The target was an exonuclease domain-containing protein from the Bacillus cereus group.

Target sequence: MNLLKDTKLKIKTSINKMFIARNQFVILDTETTGLTLRDQIIEISVIDLTGKILLNSLVKPTINIPAEAASIHGITNEMVHYAPSWKAIYKELREVTAGKILLIYNAEFDIGMIENTCIASKIEFKKSKSKCIMKMYADYVDSKRWISLSDATELTIEHRAVADCFAVLELLQQLKNNQID

Starting minibinder sequence: SFEEEVEKAIKKLGLHIRKSSIKESIELLKNLGLSKEVLEEMLRVVKNSDYPGKEMMAFIIEEVLEQMQ

Predicted complex (target, then binder):
């Protein structure tokens, strides 16, 4: 048995354990105004491993959404004009993620954006435990390079938070069910 | 301006690559119709940045530049 096959087996076993202990895990995804420390979350979704939506909301940012960002995810300034503040959404996020491990495709990005948005809203950021599904998938296929969610799932990704959460759930289910000789 | 064009293109590419395939991202960048000079400056800025996904962005920009030759 080669090292890649052993790694795939370990990862598949880890995923099976997640689904057995499914009440300890949630999947999270965000859409943002941009990529930097000065950018903010404008959409956030959380689902559980049964596919139940626990949170799915637009967020009113304290800055404008640049046209180039809207061209990717379709979220405009008009759409978020009456959306809840981050303060209200973060309270709900804390409630639905309490005591759980966040499964996130590229976790460092989304966790960083949660922190950035907390700073912009002058509220205290409390870091949750997370597991990066992008890094796990890269190990599964023995890639040293970033693999997009679209490449990993072979899906066309909508760039909308709830749909992309379901894409992550599908990836985990595919890896759980994959044959490893 | 040149600088604004570069900045807007980097932001669009960077947000796109978060989740979209390499193939779709190459097509997005090609469809922006950017000059070689803009693409070269994008590459320089991205390589010297702390942007998430900068290595993938650089790869895509290099691929588009190569196809222009």
């Amino acid at each position: 048995m080669n090292l890649l096959k052993d790694t795939k087996l370990k990862i598949k076993t880890s995923i099976n354990k997640m689904f057995i202990a499914r009440n300890q895990f949630v999947i999270l995804d965000t859409e943002t105004t941009g990529l930097t420390l000065r950018d903010q979350i404008i959409e956030i979704s959380v689902i559980d491993l049964t596919g139940k939506i626990l949170l799915n909301s637009l967020v009113k940012p304290t800055i404008n959404i640049p046209a180039e960002a809207a061209s990717i995810h379709g979220i405009t300034n008009e759409m978020v004009h009456y959306a809840p503040s981050w303060k209200a959404i973060y309270k709900e996020l804390r409630e639905v993620t309490a005591g759980k491990i966040l499964l996130i495709y590229n976790a460092e990005f989304d966790i960083g954006m949660i922190e950035n948005t907390c700073i912009a809203s002058k509220i205290e950021f409390k870091k949750s435990k997370s597991k990066c599904i992008m890094k796990m998938y890269a190990d599964y296929v023995d890639s040293k390079r970033w693999i997009s969610l679209s490449d990993a799932t072979e899906l066309t990704i909508e760039h909308r938070a709830v749909a992309d959460c379901f894409a992550v759930l599908e990836l985990l289910q595919q890896l759980k069910n994959n044959q490893i000789d | 301006s040149f600088e604004e064009e570069v900045e807007k293109a980097i932001k669009k590419l960077g947000l796109h690559i978060r989740k979209s395939s390499i193939k779709e991202s190459i097509e997005l960048l090609k469809n922006l119709g950017l000059s070689k000079e803009v693409l070269e400056e994008m590459l320089r800025v991205v390589k010297n940045s702390d942007y998430p996904g900068k290595e993938m962005m650089a790869f895509i920009i290099e691929e588009v530049l190569e196809q222009m030759q």

Nothing here was measured in the lab; all structures and effects on binding are computational predictions.

## Mutant 1: Lys19Arg

The binder's Lys19, on helix 1, formed salt bridges with the target's Asp29, Glu31 and Asp164. It also hydrogen-bonded to the backbone of target Thr30, paired backbones with Leu149 and Ser150, and packed against Ile157 and Asp164. Arginine was predicted to impair binding. The mutant had no reliable pose, so its contacts could not explain why.

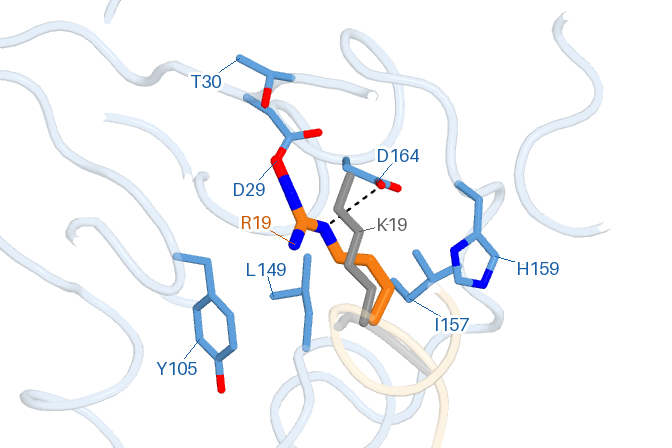
Lys19Arg near target Asp29, Thr30 and Asp164, with the old side chain gray, the new one orange and target residues blue. Throughout, dashed lines are the polar contacts of just the one model drawn; some don't hold up in repeat predictions, and the text doesn't count them.

## Mutant 2: Ile22Glu

Ile22, on binder helix 2, only grazed the target's Arg145 and Asp151. Glutamate here was predicted to improve binding greatly, and this mutant became the current lead. Glu22 formed a salt bridge with Arg145 and a hydrogen bond from its backbone to Asp151, while binder Tyr51 gained packing against target Leu35. The likely benefit was that an underused hydrophobic side chain gave way to a charge complementing the nearby arginine.

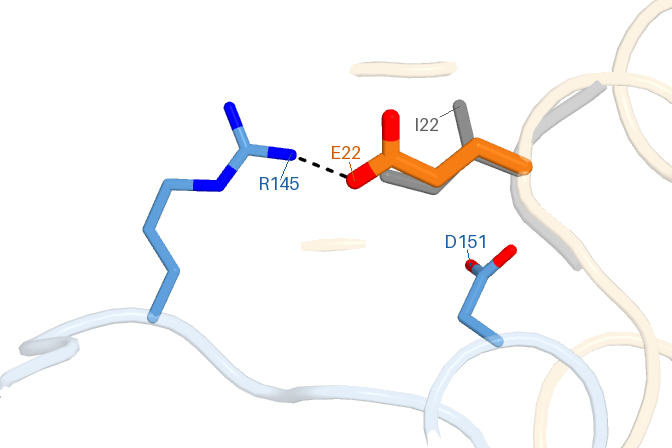
Ile22Glu with target Arg145 and Asp151.

## Mutant 3: His16Leu

His16, on binder helix 1, rested against the target's Ile72. The swap to leucine was predicted to be harmful. Leu16 still packed on Ile72, and binder Lys19 gained contact with target Leu149, but binder Pro52 came away from target Leu35. A more hydrophobic side chain apparently added little here and may have shifted how the binder sat.

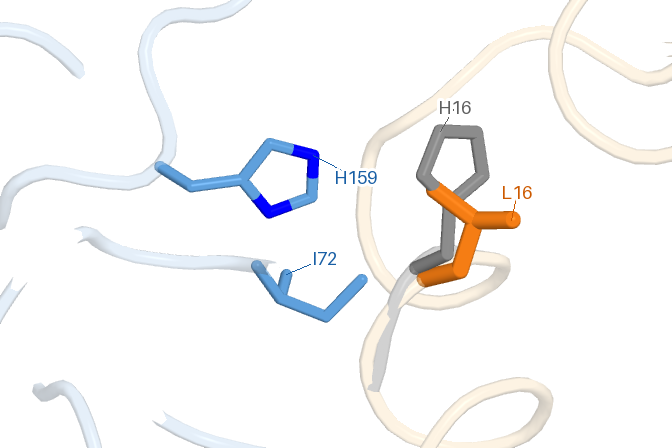
His16Leu with target Ile72 and His159.

## Mutant 4: Leu28Phe

Leu28, on binder helix 2, hardly reached the target's Ile72. Phenylalanine was predicted to destabilize the complex. The ring did pack on Ile72, but binder Lys12 lost its own contact there, and binder Lys19 lost its hydrogen bond to the backbone of target Thr30. The extra bulk may have nudged helix 1 out of position.

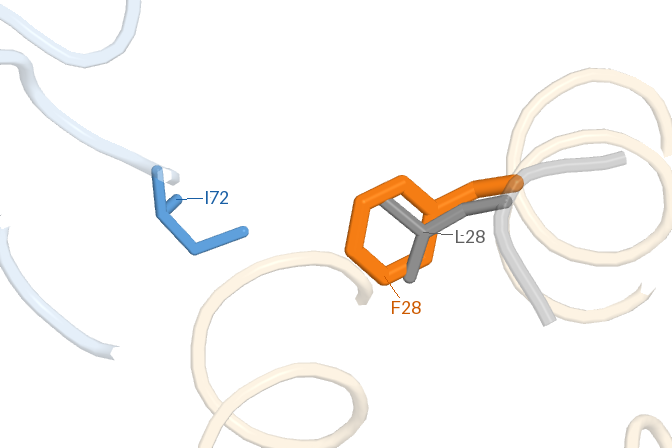
Leu28Phe with target Ile72.

## Mutant 5: Lys19His

This edit replaced the binder lysine that bridged the target's Asp29, Glu31 and Asp164, and it was predicted to be damaging. His19 hydrogen-bonded to Asp29, kept the backbone pairing with Ser150, and packed on Tyr105, Leu149, Ile157 and Asp164. However, the position lost its salt bridges and the Thr30 hydrogen bond. Binder Arg18 picked up a salt bridge to Asp29, but that probably could not compensate for putting a shorter, mostly neutral side chain in an acidic pocket.

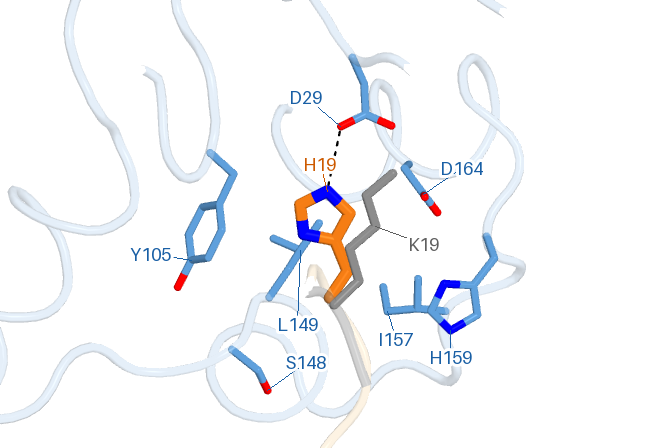
Lys19His with target Asp29, Tyr105, Leu149, Ile157 and Asp164.

## Mutant 6: Phe59Glu

Phe59, on binder helix 4, made only glancing contact with the target's Arg145. The edit was predicted to be helpful, so it joined Ile22Glu in the current lead. Glu59 formed a salt bridge with Arg145, and binder Ile17 gained packing on target Trp146. An arginine can engage more than one carboxylate, which probably let Glu59 complement Glu22.

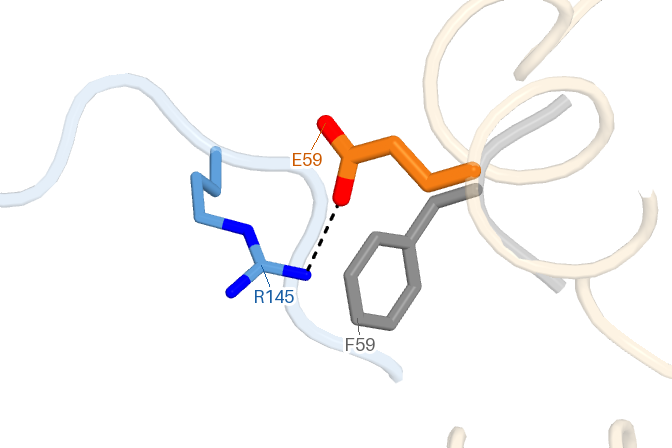
Phe59Glu with target Arg145.

## Mutant 7: Ser20Gln

Ser20, in the loop after binder helix 1, hydrogen-bonded to the target's His159 and, through its backbone, to Ser148. Glutamine was predicted to impair binding severely. Gln20 kept those bonds, added one to the backbone of target Ile157, and packed on His159. Elsewhere, binder Ile17 lost its backbone hydrogen bond to target Trp146, and binder Pro52 left target Leu35. Fitting the longer side chain seemed to cost more in the surrounding interface than it gained locally.

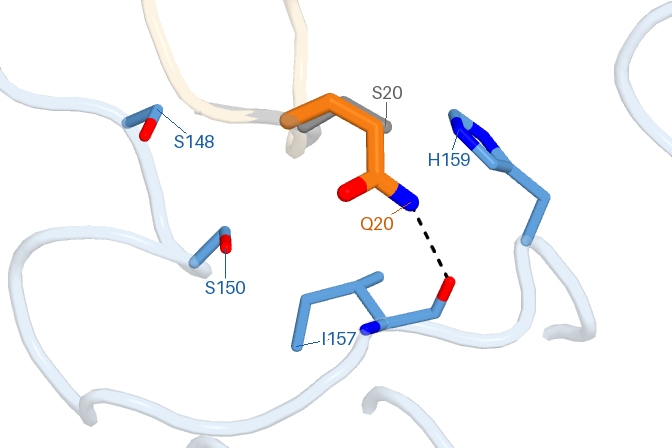
Ser20Gln with target Ser148, Ser150, Ile157 and His159.

## Mutant 8: His16Leu

The binder's His16, still lying against target Ile72, was changed to leucine in a lead that now carried both glutamates. Binding was again predicted to be impaired. Leu16 kept the Ile72 contact, and binder Pro52 once more lost target Leu35. The recurrence suggested a small shift in docking, although the contacts did not reveal its cause.

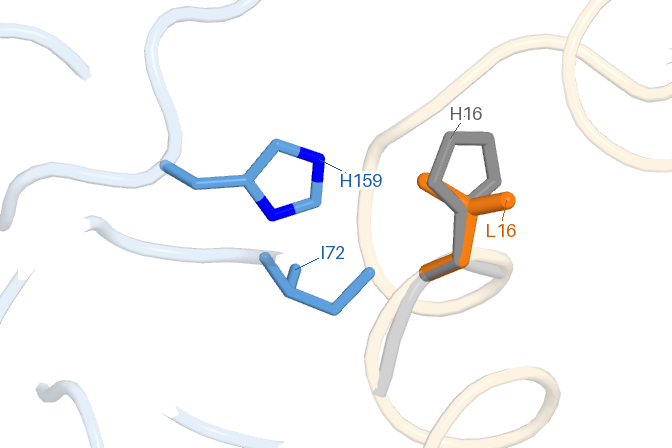
His16Leu with target Ile72 and His159.

## Mutant 9: Ser20Val

Valine replaced the binder serine that hydrogen-bonded to target Ser148 and His159. This was predicted to be highly damaging. Val20 only brushed its target neighbors, and the backbone bond to Ser148 passed to binder Ser21. The binder's Ile17, Lys19 and Glu22 lost hydrogen bonds to target Trp146, Thr30 and Asp151, respectively. A branched side chain with no hydroxyl probably displaced this whole stretch.

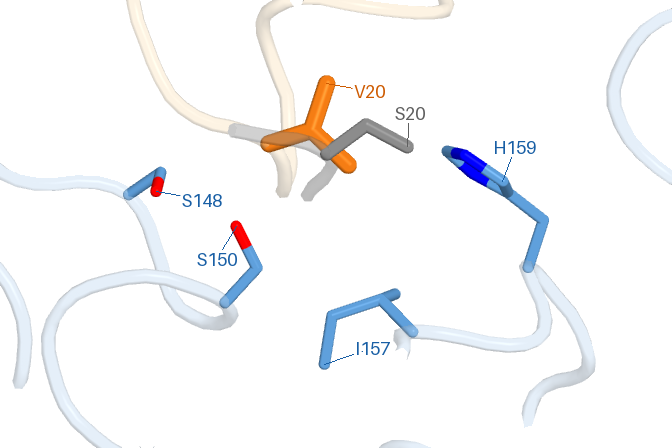
Ser20Val with target Ser148, Ser150, Ile157 and His159.

## Mutant 10: Ile17Leu

Ile17, on binder helix 1, packed on the target's Trp146 and hydrogen-bonded to it through its backbone. Its isomer leucine was predicted to destabilize the complex. The packing survived but the hydrogen bond did not, and the backbone bond from binder Glu22 to target Asp151 also disappeared. Isoleucine's branching close to the main chain may have helped hold this segment in place.

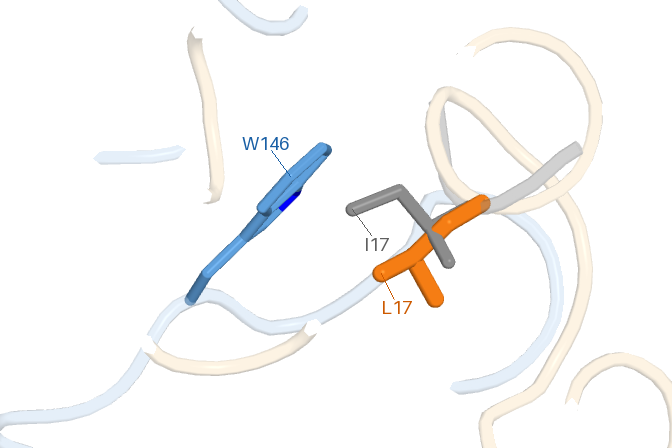
Ile17Leu with target Trp146.

## Mutant 11: Lys8Tyr

Lys8, on binder helix 1, lay against the target's Glu68. Tyrosine in its place was predicted to be harmful. Tyr8 also packed on Glu68, but binder Lys12 lost contact with that residue and binder Lys11 lost target Gly34. Removing a positive charge beside a glutamate was probably unfavorable, and the ring may have crowded its neighbors.

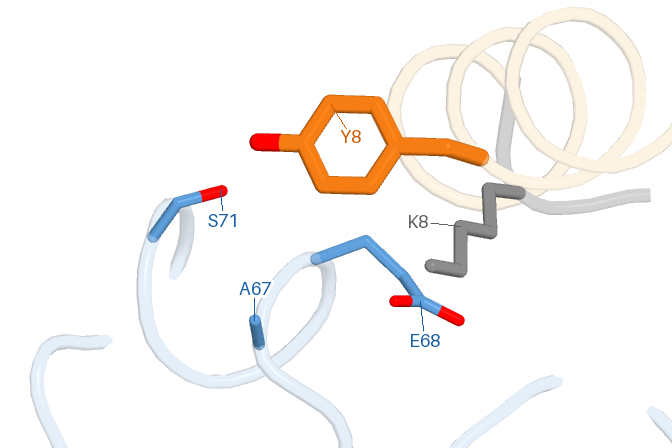
Lys8Tyr with target Ala67, Glu68 and Ser71.

## Mutant 12: Pro52Gly

Pro52, in a binder loop, packed against the target's Leu35 and Phe109. The change to glycine was predicted to destabilize the complex strongly. Gly52 reached neither residue and made only marginal contact with target Trp146. Losing the proline ring removed a hydrophobic contact surface and probably loosened the loop as well.

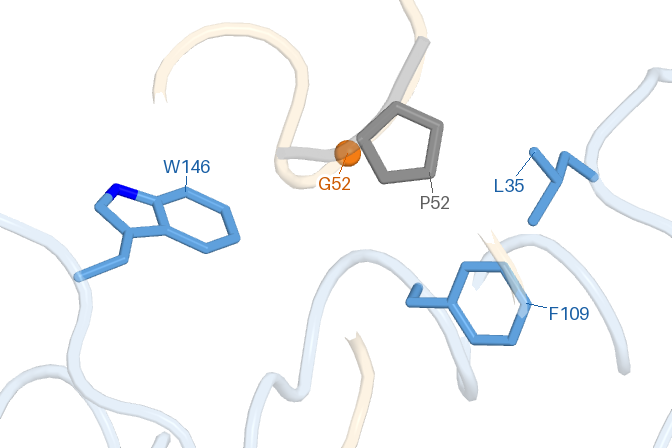
Pro52Gly with target Leu35, Phe109 and Trp146.

## Mutant 13: Ser20Leu

Leucine was placed at binder position 20, where serine bonded to target Ser148 and His159. A large impairment of binding was predicted. No trustworthy pose emerged, so no new contacts could be assigned. Taken with glutamine and valine, the result suggested that this position had little room for anything larger than serine, polar or not.

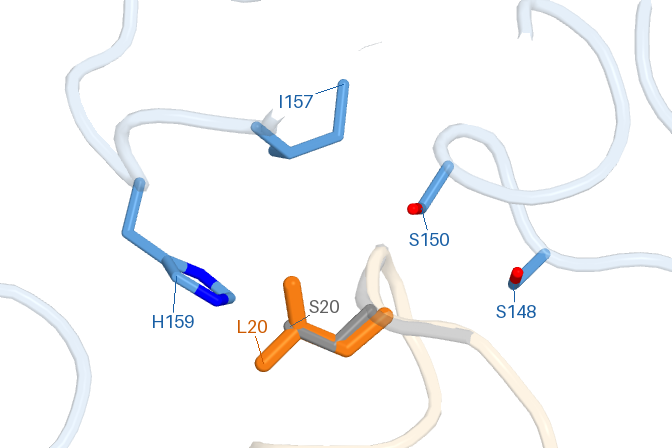
Ser20Leu with target Ser148, Ser150, Ile157 and His159.

## Mutant 14: Lys19Arg

The binder's Lys19, still paired with target Asp29, Glu31 and Asp164, was changed to arginine in the lead containing Glu22 and Glu59. The edit was predicted to be damaging. Arg19 formed salt bridges with target Asp29, Asp110 and Asp164, hydrogen-bonded to the backbone of Tyr105, and packed on Leu149, Ile157 and His159. It gave up Glu31 and Thr30, however, and binder Pro52 lost target Leu35. The pocket seemed to accept the larger cation only by rearranging its contacts.

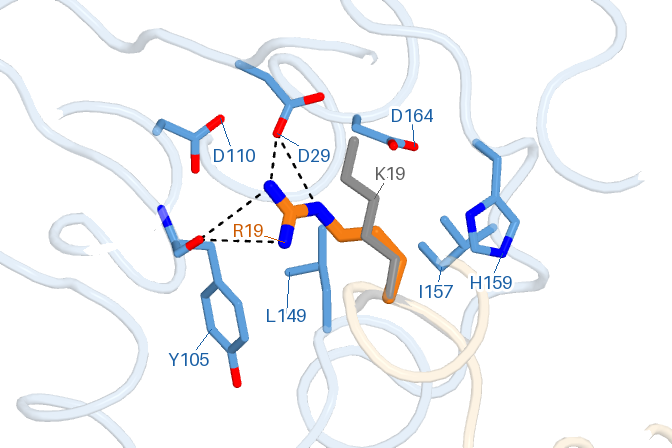
Lys19Arg with target Asp29, Tyr105, Asp110 and Asp164.

## Mutant 15: Lys11Leu

Lys11, on binder helix 1, packed on the target's Gly34, Pro66 and Glu68 without forming a salt bridge. Leucine was predicted to be advantageous and was carried into the current lead. Leu11 touched the same residues, while binder Lys8 gained a salt bridge to Glu68 and binder Lys12 lost target Ile72. The old lysine had probably served mainly as a nonpolar contact, a job leucine could do without burying a charge, and its removal may have freed Glu68 for Lys8.

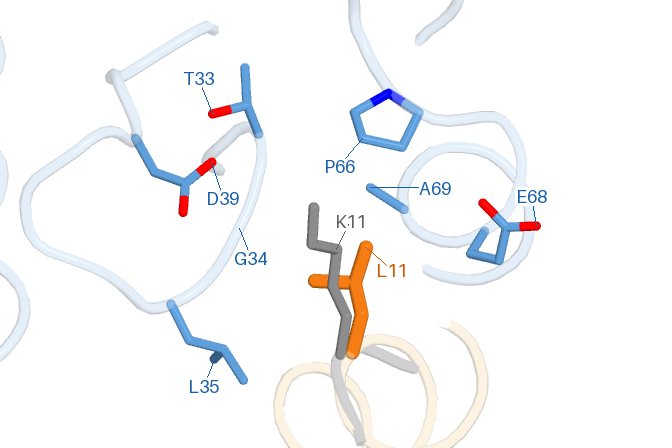
Lys11Leu with target Gly34, Leu35, Pro66 and Glu68.

## Mutant 16: Ile26Val

Ile26, on binder helix 2, had no persistent contact with the target. Trimming it to valine was predicted to be harmless but brought no gain, so the current lead stayed. Val26 made no lasting contact either, which likely explained the indifference.

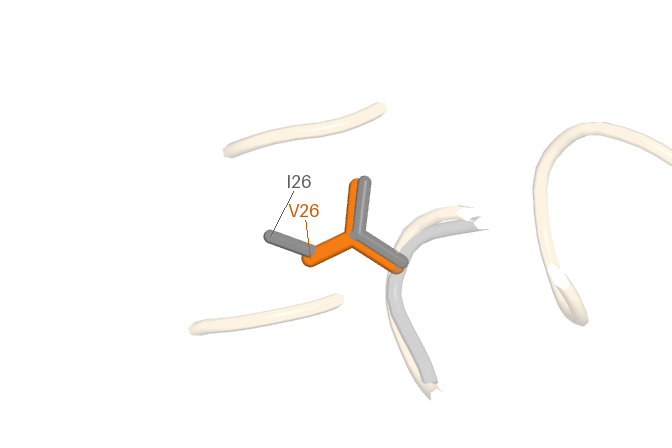
Ile26Val, with no target residue close enough to be drawn.

## Mutant 17: Leu28Phe

The binder's Leu28, at the fringe of target Ile72, was changed to phenylalanine in the lead containing Leu11. This was again predicted to impair binding. Phe28 packed on Ile72, but this time binder Ile17 lost its backbone hydrogen bond to target Trp146. In both backgrounds the ring's new contact came with a lost bond on helix 1, consistent with crowding.

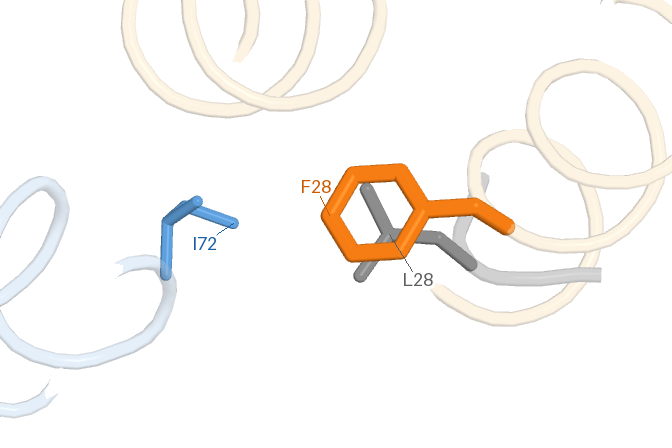
Leu28Phe with target Ile72.

## Mutant 18: Lys19Arg

With Leu11 now present, arginine again replaced the binder lysine that bridged target Asp29, Glu31 and Asp164. It was predicted to be tolerated, with essentially no change in binding, and the current lead kept lysine. Arg19 formed salt bridges with target Asp29 and Asp110, bonded to the backbone of Tyr105, and only packed against Asp164. Binder Pro52 retained target Leu35 this time, which may partly explain the milder result.

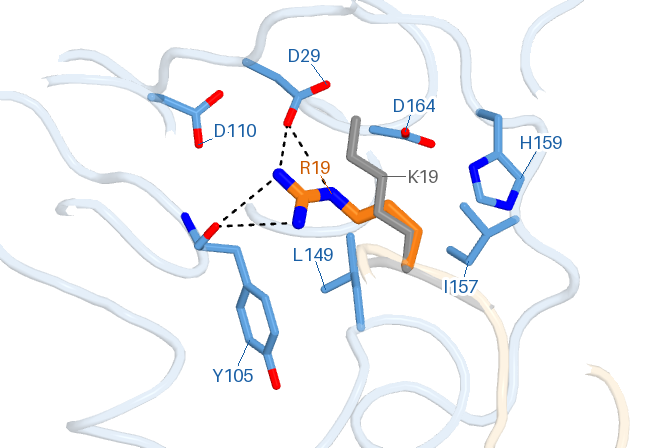
Lys19Arg with target Asp29, Tyr105, Asp110 and Asp164.

## What this target wants from a binder

The best design was mutant 15, carrying Lys11Leu/Ile22Glu/Phe59Glu. It was predicted to bind far better than the starting design, with a confidently modelled interface.

Final sequence: SFEEEVEKAILKLGLHIRKSSEKESIELLKNLGLSKEVLEEMLRVVKNSDYPGKEMMAEIIEEVLEQMQ

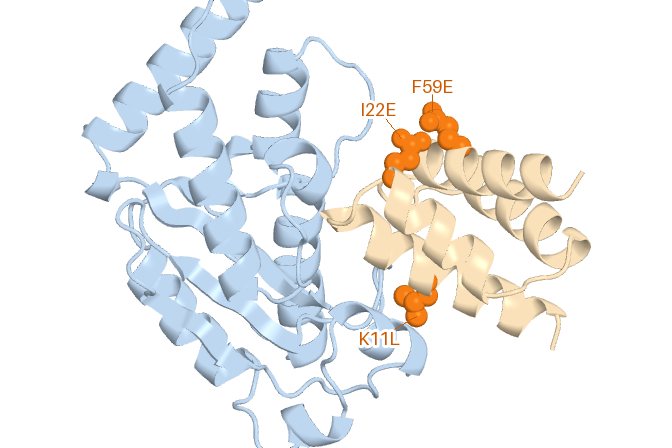
The final complex, with the target pale blue, the binder pale orange and the side chains that differ from the start as orange spheres.

The predictions favored a positive charge at binder position 19, reaching into the target's acidic pocket of Asp29, Glu31 and Asp164. Lysine suited it most consistently, with arginine at best matching it. Around that anchor they favored a small serine at 20, facing target Ser148 and His159, and isoleucine at 17, against target Trp146. Binder Arg18 paired with target Asp110, though it was never varied.

Farther out, the predictions favored glutamates at binder positions 22 and 59 facing target Arg145, lysine at 8 beside target Glu68, and histidine over leucine at 16. Nonpolar packing was favored from binder Leu11 on target Gly34 and Pro66, and from binder Pro52 on target Leu35 and Phe109.

They argued against enlarging binder position 20, removing the charge at 19, putting aromatic rings at 8 or 28, and replacing Pro52 with glycine. Added contacts were generally not predicted to help when they came at the expense of the hydrogen bonds and packing already holding the binder in place.